The target was a PepSY domain-containing protein from Acidobacteriota, possibly a single domain of it: MTMRLSTLALSSAIALAAHAASNVVPTPTRSACRATLSQADARLLAAATPNARAFQQNLHASLSTAIERSNATNVAVRVQATTPDHGKQEVGVYTVNLRSGRVTDDDQEPADDRETGAVRQRLIAKHCH

The starting design was a 68-residue minibinder: SPEEFLRYLIDRAQKLIRKITEVIQELQDAIDDDDDDEIEKKRRRLRRLIKKLKQVIYVYIIYAKEHQ

The predicted pose of the binder on its target:
Amino acid sequence: MTMRLSTLALSSAIALAAHAASNVVPTPTRSACRATLSQADARLLAAATPNARAFQQNLHASLSTAIERSNATNVAVRVQATTPDHGKQEVGVYTVNLRSGRVTDDDQEPADDRETGAVRQRLIAKHCH
Amino acid sequence: SPEEFLRYLIDRAQKLIRKITEVIQELQDAIDDDDDDEIEKKRRRLRRLIKKLKQVIYVYIIYAKEHQ
Repeated sequence: MTMRLSTLALSSAIALAAHAASNVVPTPTRSACRATLSQADARLLAAATPNARAFQQNLHASLSTAIERSNATNVAVRVQATTPDHGKQEVGVYTVNLRSGRVTDDDQEPADDRETGAVRQRLIAKHCH
Repeated sequence: SPEEFLRYLIDRAQKLIRKITEVIQELQDAIDDDDDDEIEKKRRRLRRLIKKLKQVIYVYIIYAKEHQ
């Protein structure tokens, strides 16, 4: 059962409501969706970084995530990899911007790639029904 | 493939070595300028980069041994 009010409760509901009430102005594209990602989304994005994927794919590691710091805008996520034979290794600490979904490492360098970006778009889409 | 992952680790180590070299120069510049705040910032950054490099080398050794 889909509630029409749930789409109006989104942070970008004003733009959607204006479109629904007016046929004169085209609705902005997906870039106008202003959903804020959750801490759970941030954990998924950090685990989808190229370094994290390399551990998972090549060391057969099980990834784990923990929130180290958070505020309304940014979440710092510690990613660890547990390997069958070599114990727990730290992959890195990644800061995720909850508005953009961009990911940086602890040296302030971009830490996302195209595959991380695909995860980001799927997470954004889930919030912008 | 093993070759792709070893190359990834080598490339990552090379980037870290370049960054460490740059930070060492920036640290020397901060020392020459007597900028205590910048000195501490560069020292912290240098320690982080060295820790990352040690981890990359460790993972390289483990993975290379397993895929000789």

The site on the target combined a helical patch (P50, N51, A54, F55, N58, L59), a strand surface (R78 and Q89 to V93), and loops bearing H86 and the acidic D106, D107 and E109. The binder faced it with two helices, the first contributing F5, Y8 and K19, and the second R45, K52, Y58, V59, I62, Y63 and E66.

All structures and effects on binding described here were computed, not measured. Each variant was compared with the reference, the best design up to that point, and replaced it only by coming out ahead.

## Variant 1: R12F/R45K

In the starting binder, R12 on helix 1 grazed the target's N51, and R45 on helix 2 formed a salt bridge with the target's D107. The pair of substitutions was predicted to destabilize the complex. F12 made no more contact than arginine had, while K45 lay against D107 without the salt bridge. Lysine's shorter reach may explain the loss, although neither substitution was tested alone.

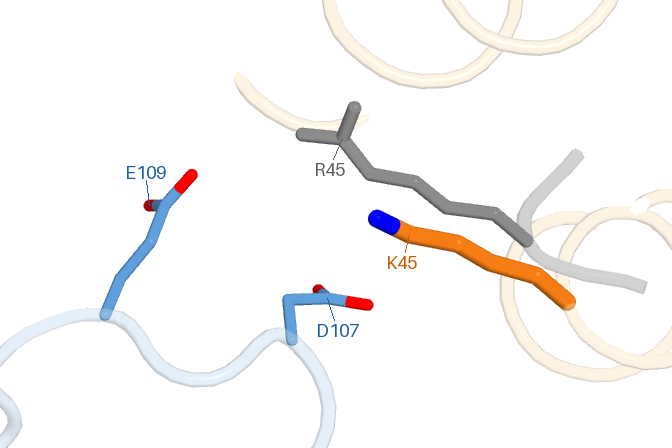
R45K near target residues D107 and E109, with the old side chain in gray, the new one in orange and the target's residues in blue. These views use one predicted model apiece and draw its polar contacts as dashes; the text counts only contacts that most of the models share.

## Variant 2: F5T/Y8F

On binder helix 1, F5 rested against the target's A54, N58 and L59, while Y8 touched A54 and hydrogen-bonded to N51. This variant came out far behind in the prediction, and it could not be placed reliably on the target. Losing a broad nonpolar ring and a hydrogen-bonding hydroxyl together probably undermined the hold on the helical patch.

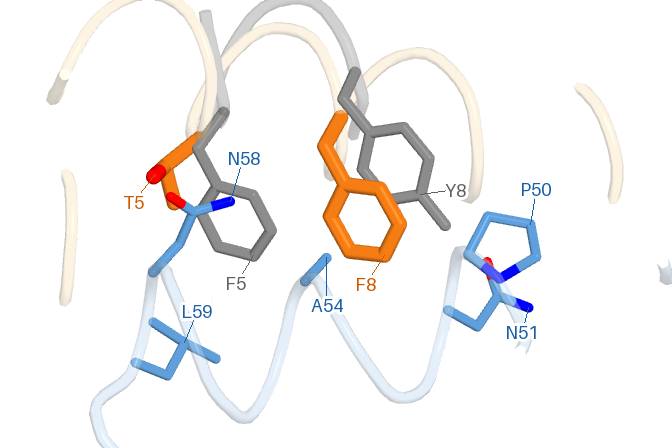
F5T and Y8F with target residues P50, N51, A54, N58 and L59.

## Variant 3: D34G/K52R

The binder's D34 sat in a loop with no lasting target contact, and K52 on helix 2 paired with the target's D106. Together the substitutions were predicted to stabilize the complex, giving a new reference. R52 bridged to both E90 and D106, as its wide guanidinium group allows, whereas G34 stayed clear of the target. The binder's L49 also met D107, and its K51 came near the target's like-charged R78. The extra salt bridge was the likeliest benefit, but a contribution from glycine could not be excluded.

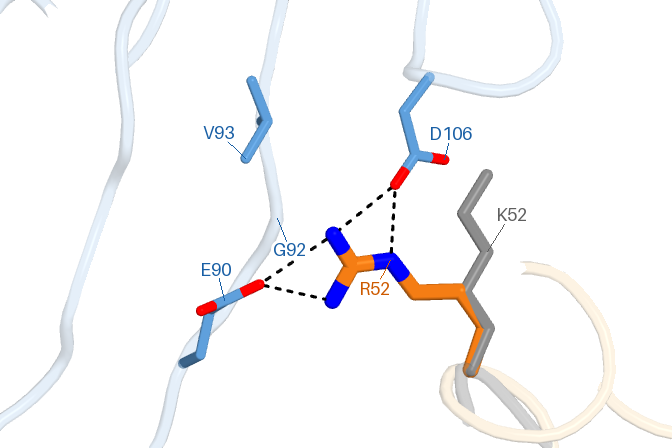
K52R with target residues E90, G92, V93 and D106, the old binder superimposed on the new pose.

## Variant 4: E4D/K15E

Both positions lay on binder helix 1, where E4 had no persistent partner and K15 only brushed the target's E109. The variant came out ahead in the prediction, and both substitutions were kept. Neither new residue made a lasting target contact. Elsewhere, the binder's R52 settled against G92 and its K19 lost some contact with D107. These small changes did not clearly explain the gain.

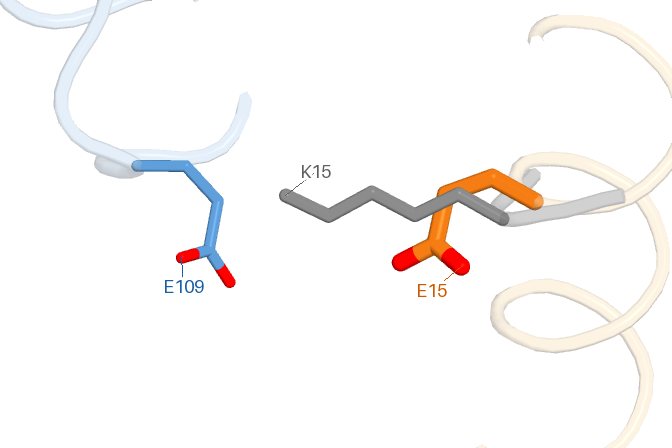
K15E and the target's E109.

## Variant 5: Y63I

Y63, late in binder helix 2, lay against the target's N58 and L59. Isoleucine here was predicted to destabilize the complex. It touched L59 and H86 instead, and the binder moved, gaining some contacts but losing those of K19 with the target's E109 and R52 with its G92. A short, branched side chain apparently could not hold the position that tyrosine had.

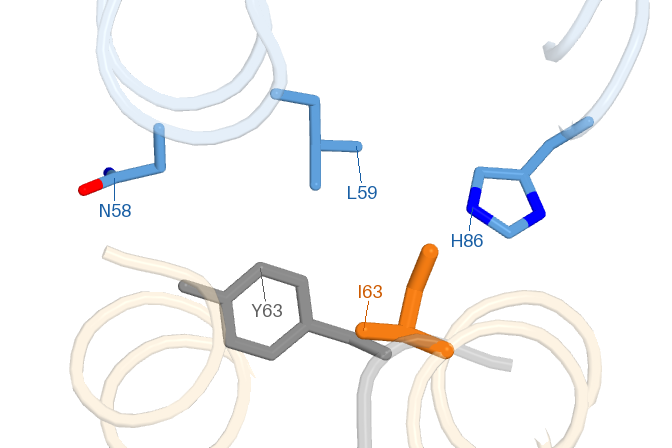
Y63I among target residues N58, L59 and H86.

## Variant 6: R48I

R48 on binder helix 2 donated a hydrogen bond to the backbone of the target's D106. The prediction put the isoleucine variant behind the reference. I48 still touched D106 but had no side-chain donor, and the binder's K19 lost its packing against E109. Nonpolar contact seemed a poor exchange for a hydrogen bond and a positive charge beside an acidic loop.

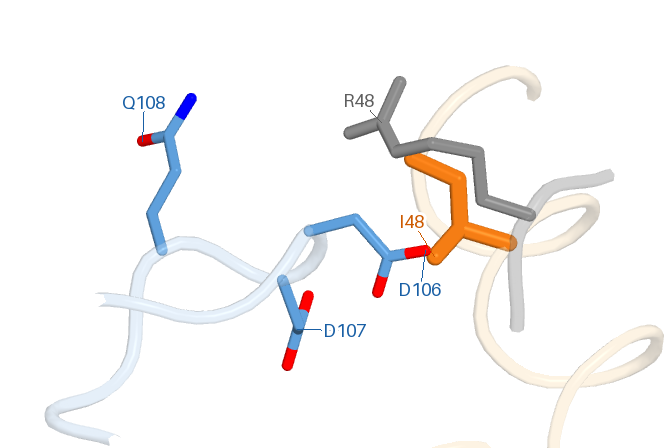
R48I beside target residues D106, D107 and Q108.

## Variant 7: Y63E

This substitution put an acid in place of the binder tyrosine that contacted the target's N58 and L59. A large destabilization was predicted. E63 hardly reached L59 or H86, the binder shifted, and its K19 lost the salt bridge to E109. Glutamate fared worse than isoleucine, plausibly because it both removed the ring and brought a charge toward the nonpolar L59.

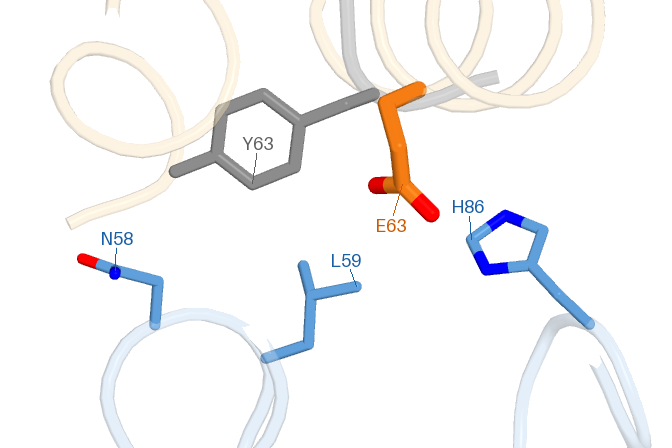
Y63E with target residues N58, L59 and H86.

## Variant 8: Y8Q/I62A

The binder's Y8 hydrogen-bonded to the target's N51 and lay against N51 and A54, while I62 on helix 2 touched H86. The variant fell far behind in the prediction. Q8 kept no regular contact, although A62 still met H86. The binder repositioned, and its R52 left the target's E90 and G92 while gaining a salt bridge to D105. Glutamine's polar group evidently did not reproduce tyrosine's contacts, but the smaller residue at 62 may have shared the cost.

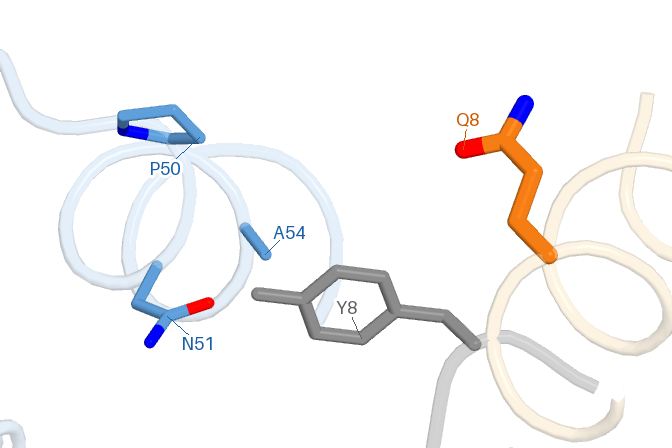
Y8Q near target residues P50, N51 and A54.

## Variant 9: F5R

Here only the binder's F5, which covered the target's A54, N58 and L59, was replaced. Arginine was predicted to destabilize the complex severely, and no dependable binding arrangement emerged. A flexible, charged side chain was presumably ill suited to this largely nonpolar spot. The result also suggested that losing F5 could have been enough to account for variant 2.

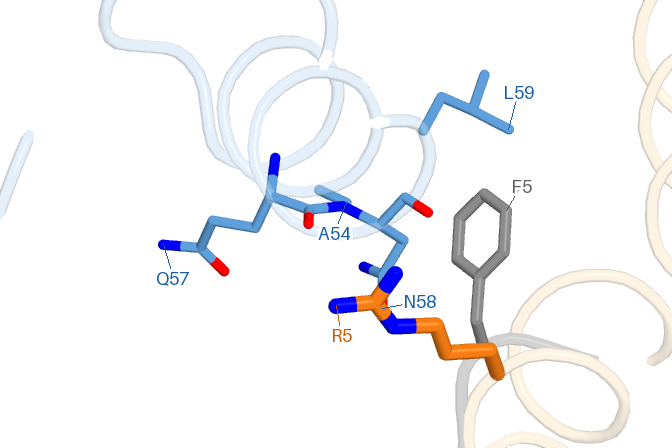
F5R with target residues A54, Q57, N58 and L59, the variant superimposed on the earlier design's pose.

## Variant 10: R12W

In the current reference, the binder's R12 hydrogen-bonded to the target's N51. Tryptophan was predicted to stabilize the complex and was carried forward. W12 lay against both N51 and F55, and the binder's V59 gained contact with the target's L59. The added nonpolar packing probably outweighed the lost hydrogen bond. Phenylalanine had not reached F55 in variant 1, so the size of the indole ring may have mattered.

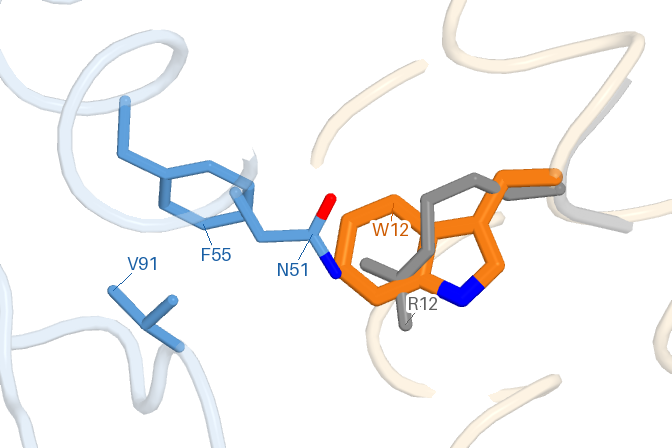
R12W with target residues N51, F55 and V91.

## Variant 11: E66D

E66, near the end of binder helix 2, hydrogen-bonded to the target's H86 but sat close to its acidic D85. With aspartate, the design came out ahead in the prediction and became the reference. D66 kept the hydrogen bond, nestled against H86 and no longer approached D85. Removing one methylene group likely eased repulsion while preserving the useful interaction.

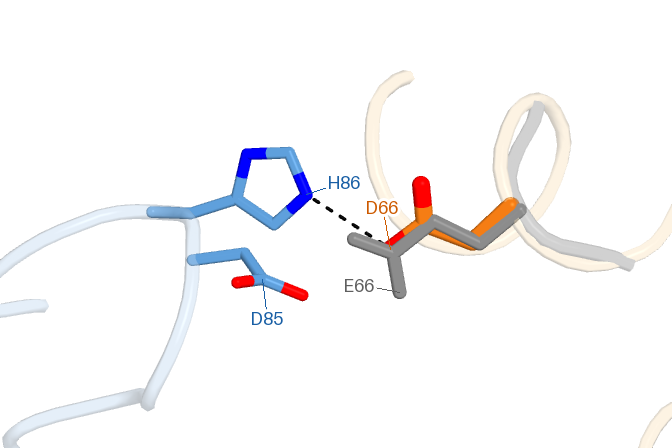
E66D beside target residues D85 and H86.

## Variant 12: R52K/I62L

The binder's R52 bridged to the target's E90 and D106 and touched G92, despite lying near R78; its I62 contacted H86. This combination was predicted to be strongly destabilizing. L62 still met H86, but K52 lost both salt bridges and made only a hydrogen bond to the backbone of the target's V91. The contacts pointed to position 52, though the leucine's share was unresolved.

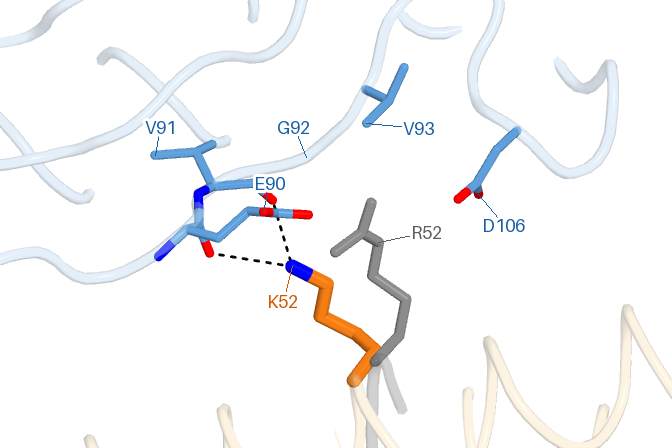
R52K with target residues E90, V91, G92, V93 and D106.

## Variant 13: I62L/Y63F

These neighbors on binder helix 2 touched the target's H86 and N58, respectively. Changing both left the design behind in the prediction. L62 stayed on H86, while F63 left N58 for L59, T83 and H86. The binder shifted, gaining a salt bridge from R45 to the target's E109 but separating W12 from F55 and R52 from G92. Every replacement of Y63 had accompanied a shift, suggesting that the whole tyrosine, hydroxyl included, helped set the orientation; I62L may also have contributed.

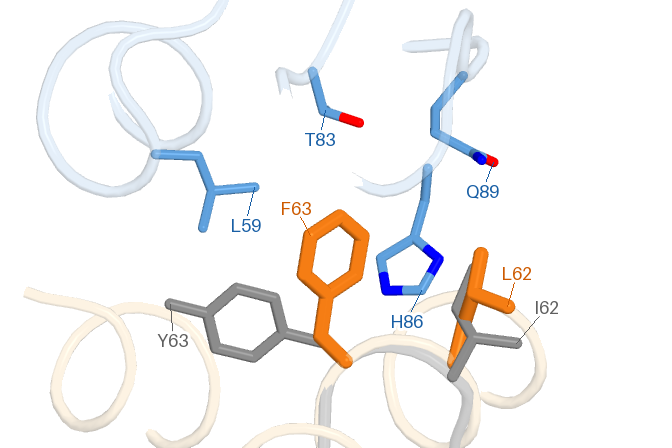
I62L and Y63F with target residues L59, T83, H86 and Q89, the old binder superimposed on the new pose.

## Variant 14: W12R/R52K

The binder's W12 covered the target's N51 and F55, and its R52 engaged E90, G92 and D106. Restoring both starting residues was predicted to destabilize the complex greatly. R12 hydrogen-bonded to N51 without reaching F55, and K52 retained only the D106 salt bridge. The outcome agreed with variants 3 and 10: the same charge did not appear to make lysine equivalent to arginine, nor did a hydrogen bond replace the indole's packing.

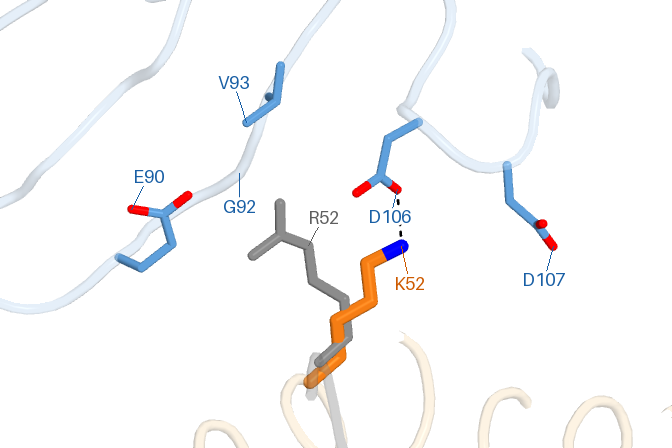
R52K with target residues E90, G92, V93, D106 and D107.

## Variant 15: F5L/I62L

By now the binder's F5 touched the target's F55 as well as A54, N58 and L59, and I62 remained on H86. The double leucine variant came out well behind in the prediction. L5 missed F55, L62 added contact with Q89, and the binder moved, taking W12 off F55 too. Hydrophobicity alone seemed insufficient at position 5, although I62L, never tested by itself, could also have been costly.

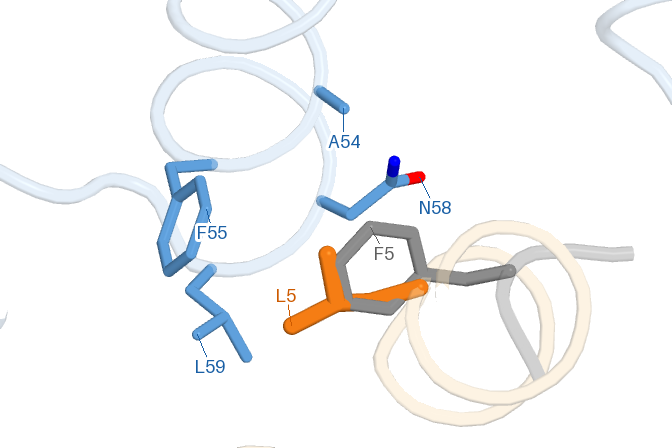
F5L with target residues A54, F55, N58 and L59.

## Variant 16: Y58L

Y58 on binder helix 2 lay against Q89 on the target's strand surface. Leucine was predicted to destabilize the complex markedly. L58 scarcely reached Q89, and no other contact change stood out. A long, flat ring probably covered the glutamine in a way that the shorter side chain could not.

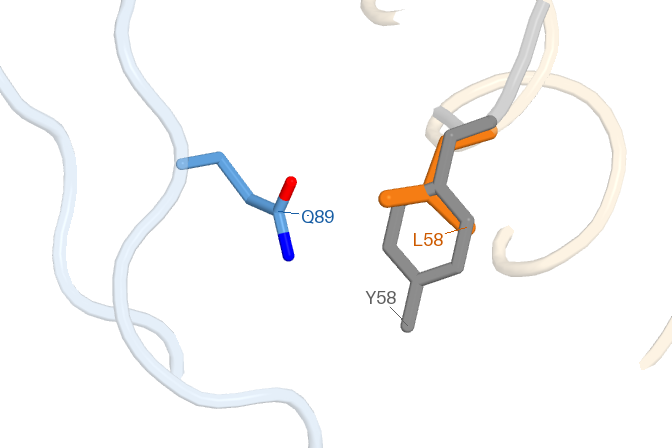
Y58L and the target's Q89.

## What the predictions favored

The best design was variant 11, which carried E4D/R12W/K15E/D34G/K52R/E66D and came out far ahead of the start, with a confidently predicted interface: SPEDFLRYLIDWAQELIRKITEVIQELQDAIDDGDDDEIEKKRRRLRRLIKRLKQVIYVYIIYAKDHQ

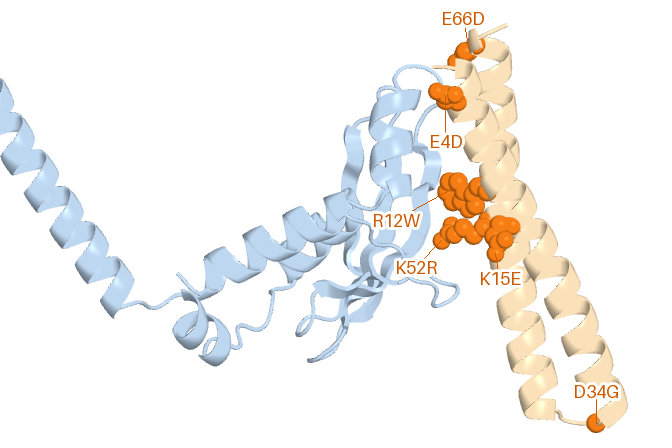
The final complex, with the target in pale blue, the binder in pale orange and side chains that differ from the start as orange spheres.

Against the target's helical patch, the predictions favored large aromatic binder residues: F5 across A54, F55, N58 and L59, Y8 with its hydrogen bond to N51, W12 reaching F55, and Y63 beside N58. The binder's V59 added nonpolar packing. On the target's strand and H86 loop, they favored Y58 over Q89 and a short acid, D66, that met H86 while avoiding D85. The binder's I62 was retained, though its role was never isolated.

The target's acidic residues were best matched by long basic side chains: R52 spanning E90 and D106, R48 on the D106 backbone, R45 on D107, and K19 between D107 and E109. The predictions argued against shrinking the binder's aromatic residues, placing a charge at its positions 5 or 63, or making position 48 nonpolar. Exchanging an interface arginine for lysine also looked unfavorable, although it was only tested alongside other substitutions.